Side-chain swaps in a minibinder against a Paenibacillus DUF1273 protein

The starting design is a 72-residue minibinder directed at a DUF1273 domain-containing protein from Paenibacillus.

Target sequence: MKSVWVTGYRAHELQIYNDKHQAIPYIKQAIKQHLFSLLDDGLEWIITCGQYGTDLWACEVAYELKVDYPHLQVAIIAAFNDYAADWKEDRKQFLAQMISQADYYTSTSNRAYEGPWQFKARDQLLLRRTDGLLLFYDEEASVASPRYTLQQAKQKQDTTDYPILLISFDTVQSLIEDSHQQID

Starting design: MKITKDYLEDYADDLTDLAKRGPEPSEAIFERIREVLDQVEDADEEELQEILQEFQEIHKEVIEELEIYYSQ

In silico complex, binder last:
């Protein structure tokens, strides 16, 4: 697969309220393990939607990986212009740092927020233009916002070979437990 | 972890963004988010927990509307 759409839980859905939360490194490690496997199979592009949470953590992982994989490219694809205008200043600054390092940044509708059609159009474009989805979402947990991304990707699987790679809470928890058992 | 005012302010922003993905982010949902957020400024620790519960209820409503919209 040459391109992967990476998205998942927003930070508040994980009860993560700041960038120093102790779970973030393990979430990033789970993303990184999947991206390593995809890089070995010829991955060239990581595409995210720039939402606070999984999307931006995936950007950080990708920029770390570019040190050893300089051909790896990062795109941030928004649904409309200025989508973070109402974000708090520290989150705007974090987003600006992620955008500044991206190889490509755009909005698919190229205008301000008008309605939910802009999100749906962006998501459908990404499903057409990417080779697969890497999604941080646990189907066994309570329903959260990544569920509708999963539903759309599953509909594409009905007609095409579109890989969906899921990161579960069990994956993240296993990484946390492994880090605590290193002493023996 | 303790619920902070900063966390609840971020939650309000994320709920607002999420509601924009729905078919009709009703003025009532945005107004309700704003009204709950206004309670944060002078809230004590017990009140912050109550505000969290209100945001969690709004979040559930937003998710239910999104599921209907995206199932069509």

The binder sits on the target mainly through its first and third helices. Helix 1 runs past target H12, Y17, W87, Y113 and F119, and presents acidic side chains to target K88 and R91. Helix 3 lies against the target's V143 to Q152 stretch and also reaches its E13, P116 and K120. All structures and binding outcomes here are computational estimates, and none has been measured.

Round 1. Problem: The swap is K to Y at position 20, in helix 1. The lysine rests against target Y113 and F119, and its backbone hydrogen-bonds to Y113. Does the variant bind more tightly or more loosely than the starting design? Solution: More loosely, by prediction, so lysine stays. No reliable bound arrangement emerges to explain why, though a rigid ring may fit poorly where a flexible, positive chain lies.

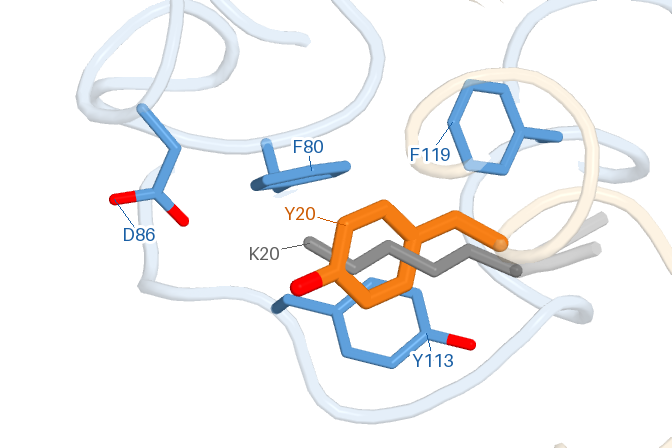
K to Y at position 20, with the old side chain gray, the new one orange, and target F80, D86, Y113 and F119 blue. The close-ups each come from a single predicted structure, whose polar contacts are dashed; the text goes by what most predictions agree on, which may be fewer bonds.

Round 2. Problem: The swap is D to G at position 10, in helix 1, where the aspartate forms salt bridges with target K88 and R91. Is this a help, a hindrance or neither? Solution: A large predicted help, and G10 is carried forward. The glycine backbone hydrogen-bonds to target R91, binder D14 gains a hydrogen bond to the backbone of target H12, and binder Y7 meets target I16. Removing the side chain may let the helix settle more snugly, outweighing the lost salt bridges.

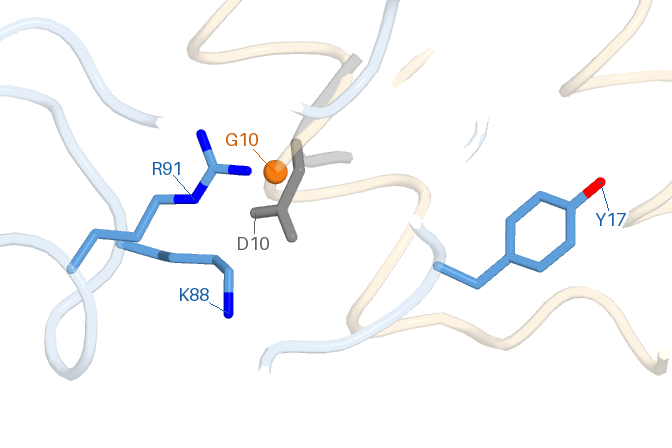
D to G at position 10, with target Y17, K88 and R91.

Round 3. Problem: The swap is L to V at position 66, in helix 3, where the leucine leans on target Y148. Does the binder become less sticky than the best design so far? Solution: Yes, it is predicted to be far less sticky, and leucine stays. Valine still touches Y148, but binder D17 loses its packing against target W87, and binder L18 parts from target R10 and S145. A shorter chain that branches next to the backbone may disturb how both helices sit.

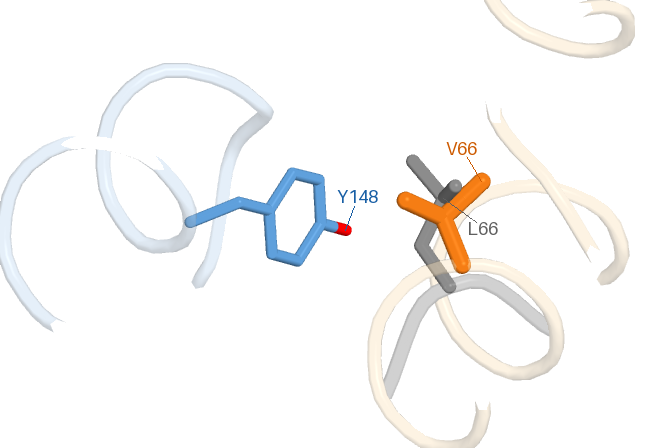
L to V at position 66, with target Y148.

Round 4. Problem: The swap is I to V at position 63, in helix 3. The isoleucine touches target V143 and A144, and its backbone hydrogen-bonds to target Y148. Is the result a stronger or weaker binder? Solution: Weaker, as modelled, so the swap is dropped. Valine keeps only V143, while binder E67 and Y70 lose hydrogen bonds to target Y148 and Q151, respectively. Isoleucine's extra carbon probably fills space that helps seat this helix.

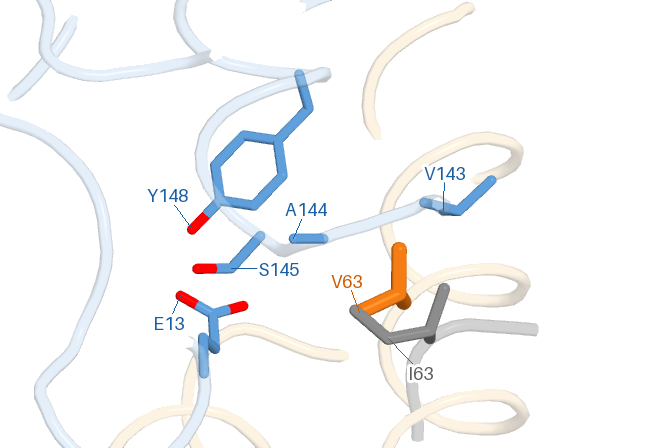
I to V at position 63, with target E13, V143, A144, S145 and Y148.

Round 5. Problem: The swap is D to L at position 13, in helix 1. The aspartate lies against target W87 and hydrogen-bonds to the backbone of target K88. What should this do to binding? Solution: It is expected to weaken binding greatly, so aspartate remains. Leucine touches target D86 and W87, but its side chain cannot hydrogen-bond, and the bond from binder G10 to target R91 also disappears. A new salt bridge from binder E9 to target K88 apparently cannot replace this polar anchoring.

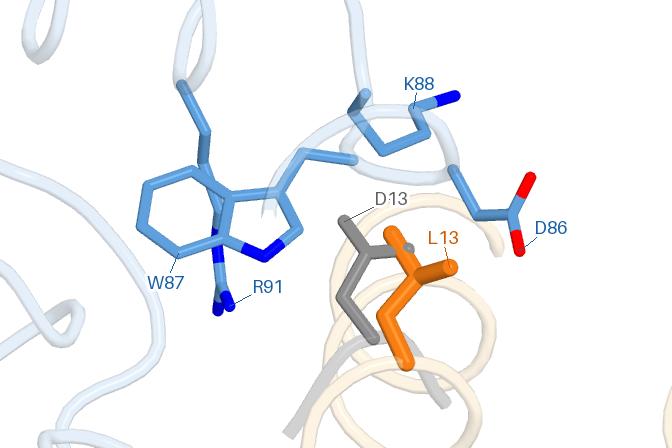
D to L at position 13, with target D86, W87, K88 and R91.

Round 6. Problem: The swap is L to R at position 18, in helix 1, where the leucine nestles against target R10 and S145. Is binding tighter or looser? Solution: Far looser in the prediction, and leucine is kept. The variant cannot be placed on the target with confidence. One plausible cause is that arginine brings extra length and a positive charge up against target R10, which is itself positive.

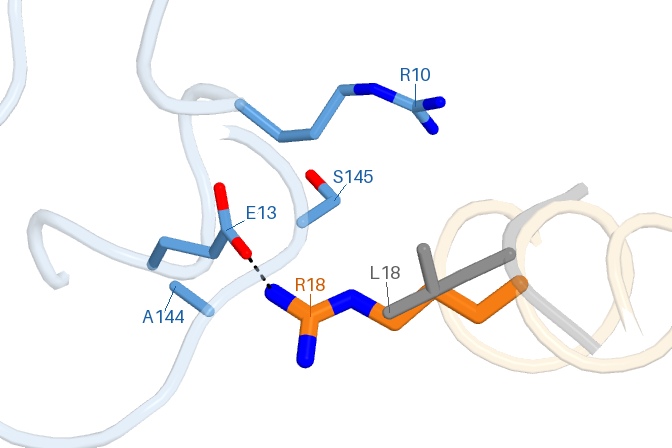
L to R at position 18, with target R10, E13, A144 and S145.

Round 7. Problem: The swap is L to D at position 66, replacing the helix 3 leucine beside target Y148. Does it help, hinder or do neither? Solution: It hinders predicted binding and is set aside. Aspartate still meets Y148, but binder E67 loses its hydrogen bond to that tyrosine. Contacts shift along helix 1 too, where binder D17 gains a salt bridge with target R10. A short, charged group is probably a poorer partner for the aromatic ring than leucine.

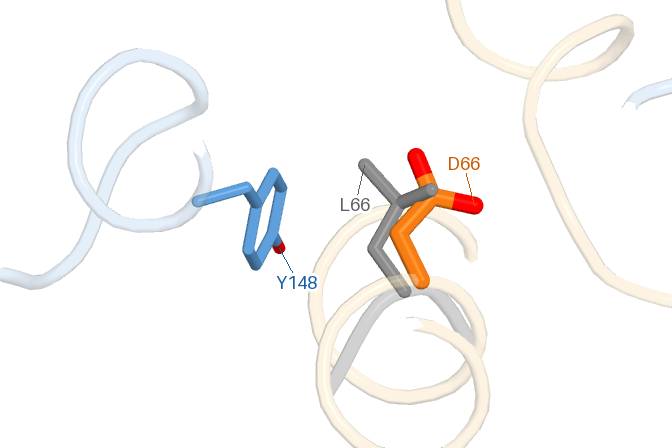
L to D at position 66, with target Y148.

Round 8. Problem: The swap is L to M at position 66, again changing the leucine that touches target Y148. Does the binder lose stickiness? Solution: Yes, it is computed to be less sticky, so leucine stays. Methionine touches Y148 too, and nothing changes elsewhere, so the contacts do not explain the loss. Its more flexible chain may be costlier to hold in place.

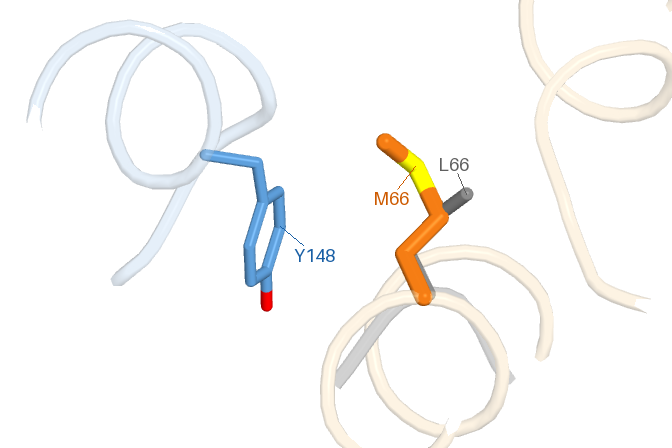
L to M at position 66, with target Y148.

Round 9. Problem: The swap is M to L at position 1, in the binder's opening loop, where methionine rests on target Y17. Is this a stronger or weaker binder? Solution: Neither; predicted binding is comparable, and methionine is retained. Leucine also rests on Y17, although binder I3 loses touch with it. Either hydrophobic side chain seems adequate at this end of the chain.

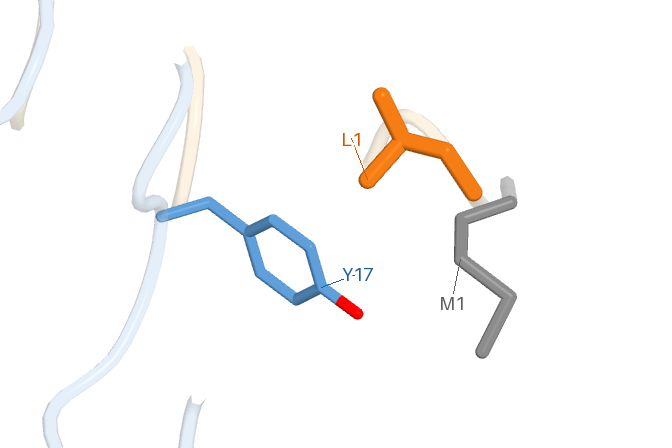
M to L at position 1, with target Y17.

Round 10. Problem: The swap is T to I at position 16, a helix 1 site with no lasting target contact. What, if anything, happens to binding strength? Solution: It is predicted to rise, and I16 joins G10 in the best design so far. Isoleucine makes no lasting contact either, though binder E9 now lies against target K88. The benefit is probably indirect, perhaps because isoleucine suits a helix better than threonine does.

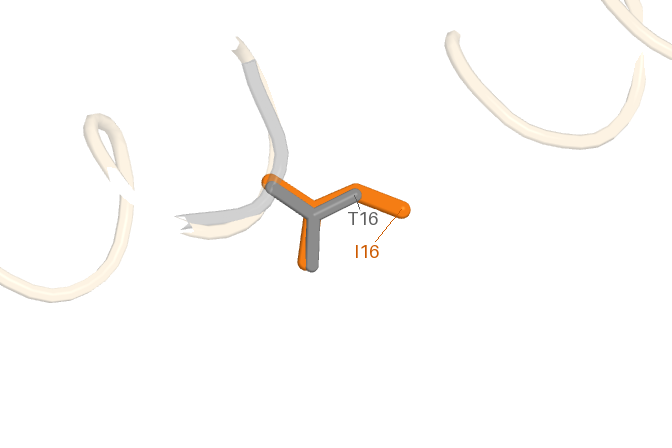
T to I at position 16, with no target residue near enough to draw.

Round 11. Problem: The swap is H to Y at position 59, in helix 3. The histidine touches target H12 and E13 and hydrogen-bonds to H12. Does the variant hold more tightly or more loosely? Solution: Neither; it is modelled to bind about as well, and histidine stays. Tyrosine touches the same residues but hydrogen-bonds to E13 instead. Both polar rings appear able to do the job.

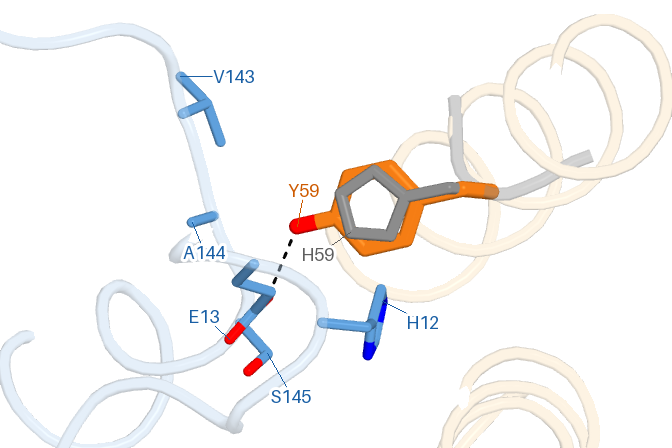
H to Y at position 59, with target H12, E13, V143, A144 and S145.

Round 12. Problem: The swap is S to P at position 26, a loop site that makes no persistent contact with the target. Is the verdict help, hindrance or neither? Solution: Neither, by prediction, so serine remains. Proline does not engage the target either. Its ring restricts the backbone, which this loop seems to tolerate without benefit.

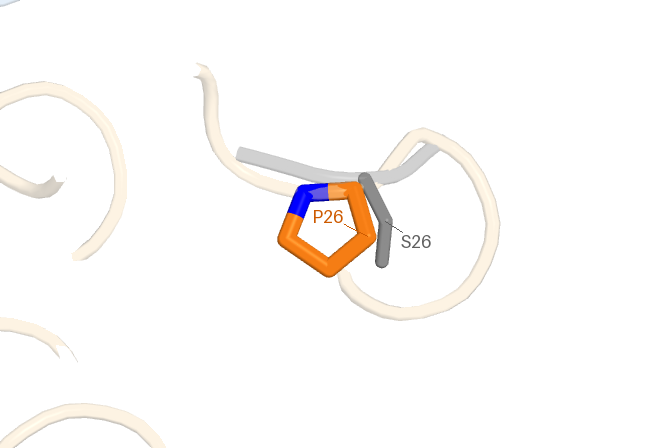
S to P at position 26, with no target residue near enough to draw.

Round 13. Problem: The swap is E to D at position 24, where a loop glutamate just grazes target P116. Does the binder become less sticky? Solution: No, it is computed to be about equally sticky, and glutamate is kept. The shorter aspartate carries the same charge and has no stable target contact, suggesting that the brush with P116 contributes little.

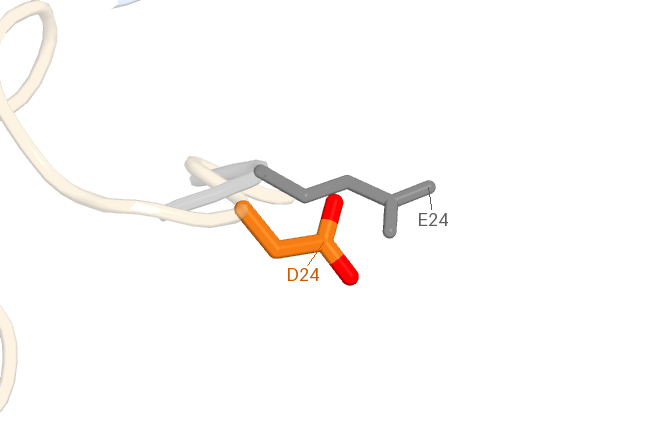
E to D at position 24, with no target residue near enough to draw.

Round 14. Problem: The swap is L to I at position 66, exchanging the leucine on target Y148 for its isomer. Is the binder stronger or weaker? Solution: Much weaker, as predicted, so leucine stays. Isoleucine still touches Y148, but the hydrogen bonds from binder E67 to target Y148 and from binder Y70 to target Q151 vanish. Isoleucine and valine both branch at the beta carbon and cost more than methionine or aspartate, suggesting that shape matters here beyond hydrophobicity.

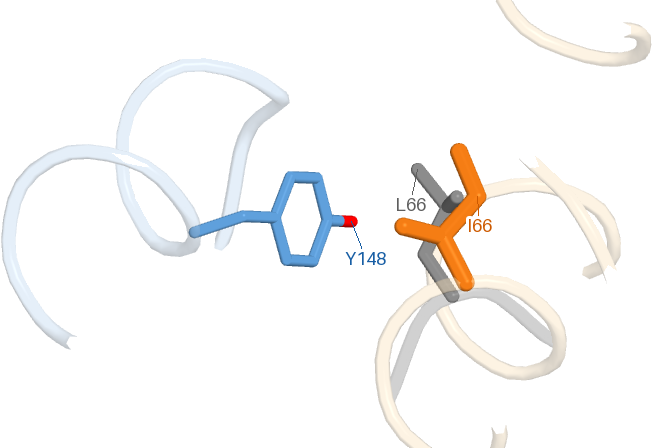
L to I at position 66, with target Y148.

Round 15. Problem: The swap is K to R at position 20, where the helix 1 lysine lies along target Y113 and F119. What effect on binding would you expect? Solution: Little or none is predicted, and lysine is retained. Arginine preserves those contacts, including the backbone hydrogen bond to Y113, and also reaches target F80. Either long, positive chain seems to suit this aromatic patch.

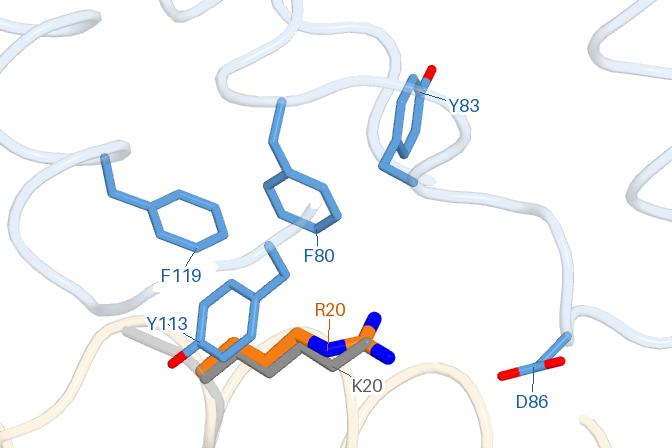
K to R at position 20, with target F80, Y83, D86, Y113 and F119.

Round 16. Problem: The swap is K to W at position 20, replacing the same lysine beside target Y113 and F119. Is the grip tighter or looser? Solution: Looser, as modelled, and the swap is dropped. Tryptophan keeps the same partners and the backbone hydrogen bond, so contacts alone give no explanation. Taken with tyrosine and arginine, it suggests a preference for flexibility or positive charge over aromatic bulk.

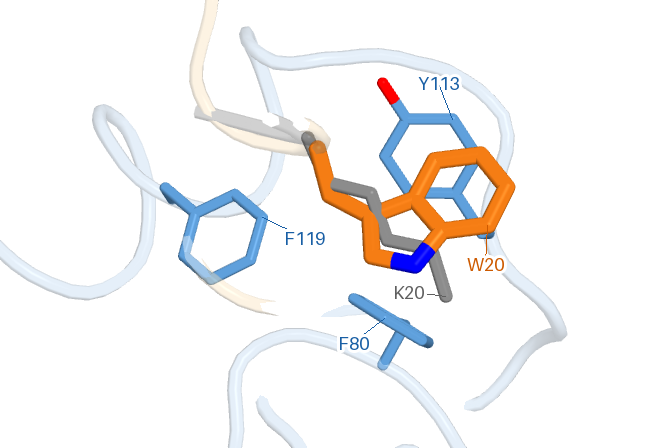
K to W at position 20, with target F80, Y113 and F119.

Round 17. Problem: The swap is D to W at position 14, in helix 1. The aspartate hydrogen-bonds to the side chain and backbone of target H12 and forms a salt bridge with target R91. What does this do to binding strength? Solution: It is predicted to weaken it sharply, so aspartate stays. No dependable placement on the target emerges. Tryptophan lacks the carboxylate behind those interactions and is probably too bulky for the site.

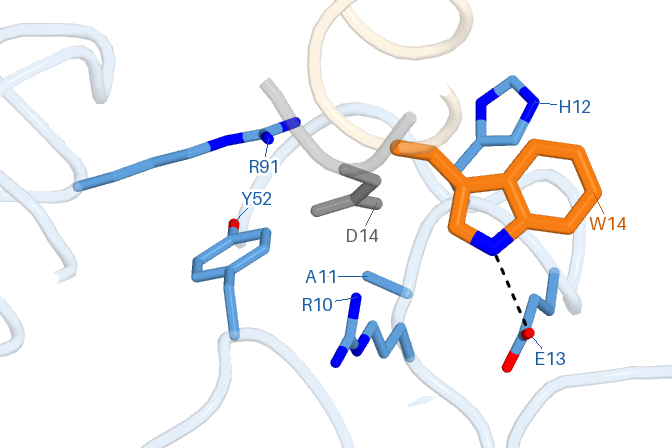
D to W at position 14, with target R10, A11, H12, E13, Y52 and R91.

The best design overall carries D to G at position 10 and T to I at position 16. It is predicted to bind far better than the starting design, and its interface is modelled with confidence.

Final design: MKITKDYLEGYADDLIDLAKRGPEPSEAIFERIREVLDQVEDADEEELQEILQEFQEIHKEVIEELEIYYSQ

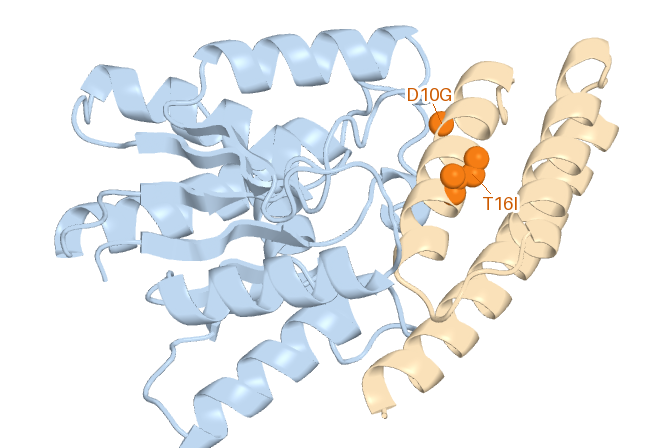
The final complex, with the target pale blue, the binder pale orange, and the changed positions 10 and 16 as orange spheres.

On binder helix 1, the predictions favor glycine at position 10, near target R91, and aspartates at 13 and 14, which hydrogen-bond to target K88 and H12, respectively. They also favor leucine at 18, against target R10 and S145, and lysine or arginine at 20, against target Y113 and F119. Isoleucine at 16 appears to help indirectly. On helix 3, they favor isoleucine at 63, against target V143 to S145, and leucine at 66, against target Y148, with histidine or tyrosine at 59. Binder positions 1, 24 and 26 tolerate the swaps tried.

The predictions argue against hydrophobic replacements for the aspartates at 13 and 14, arginine at 18, aromatic rings at 20 and a shorter side chain at 63. Every alternative tried at 66 lowers predicted binding, with the beta-branched valine and isoleucine costing the most.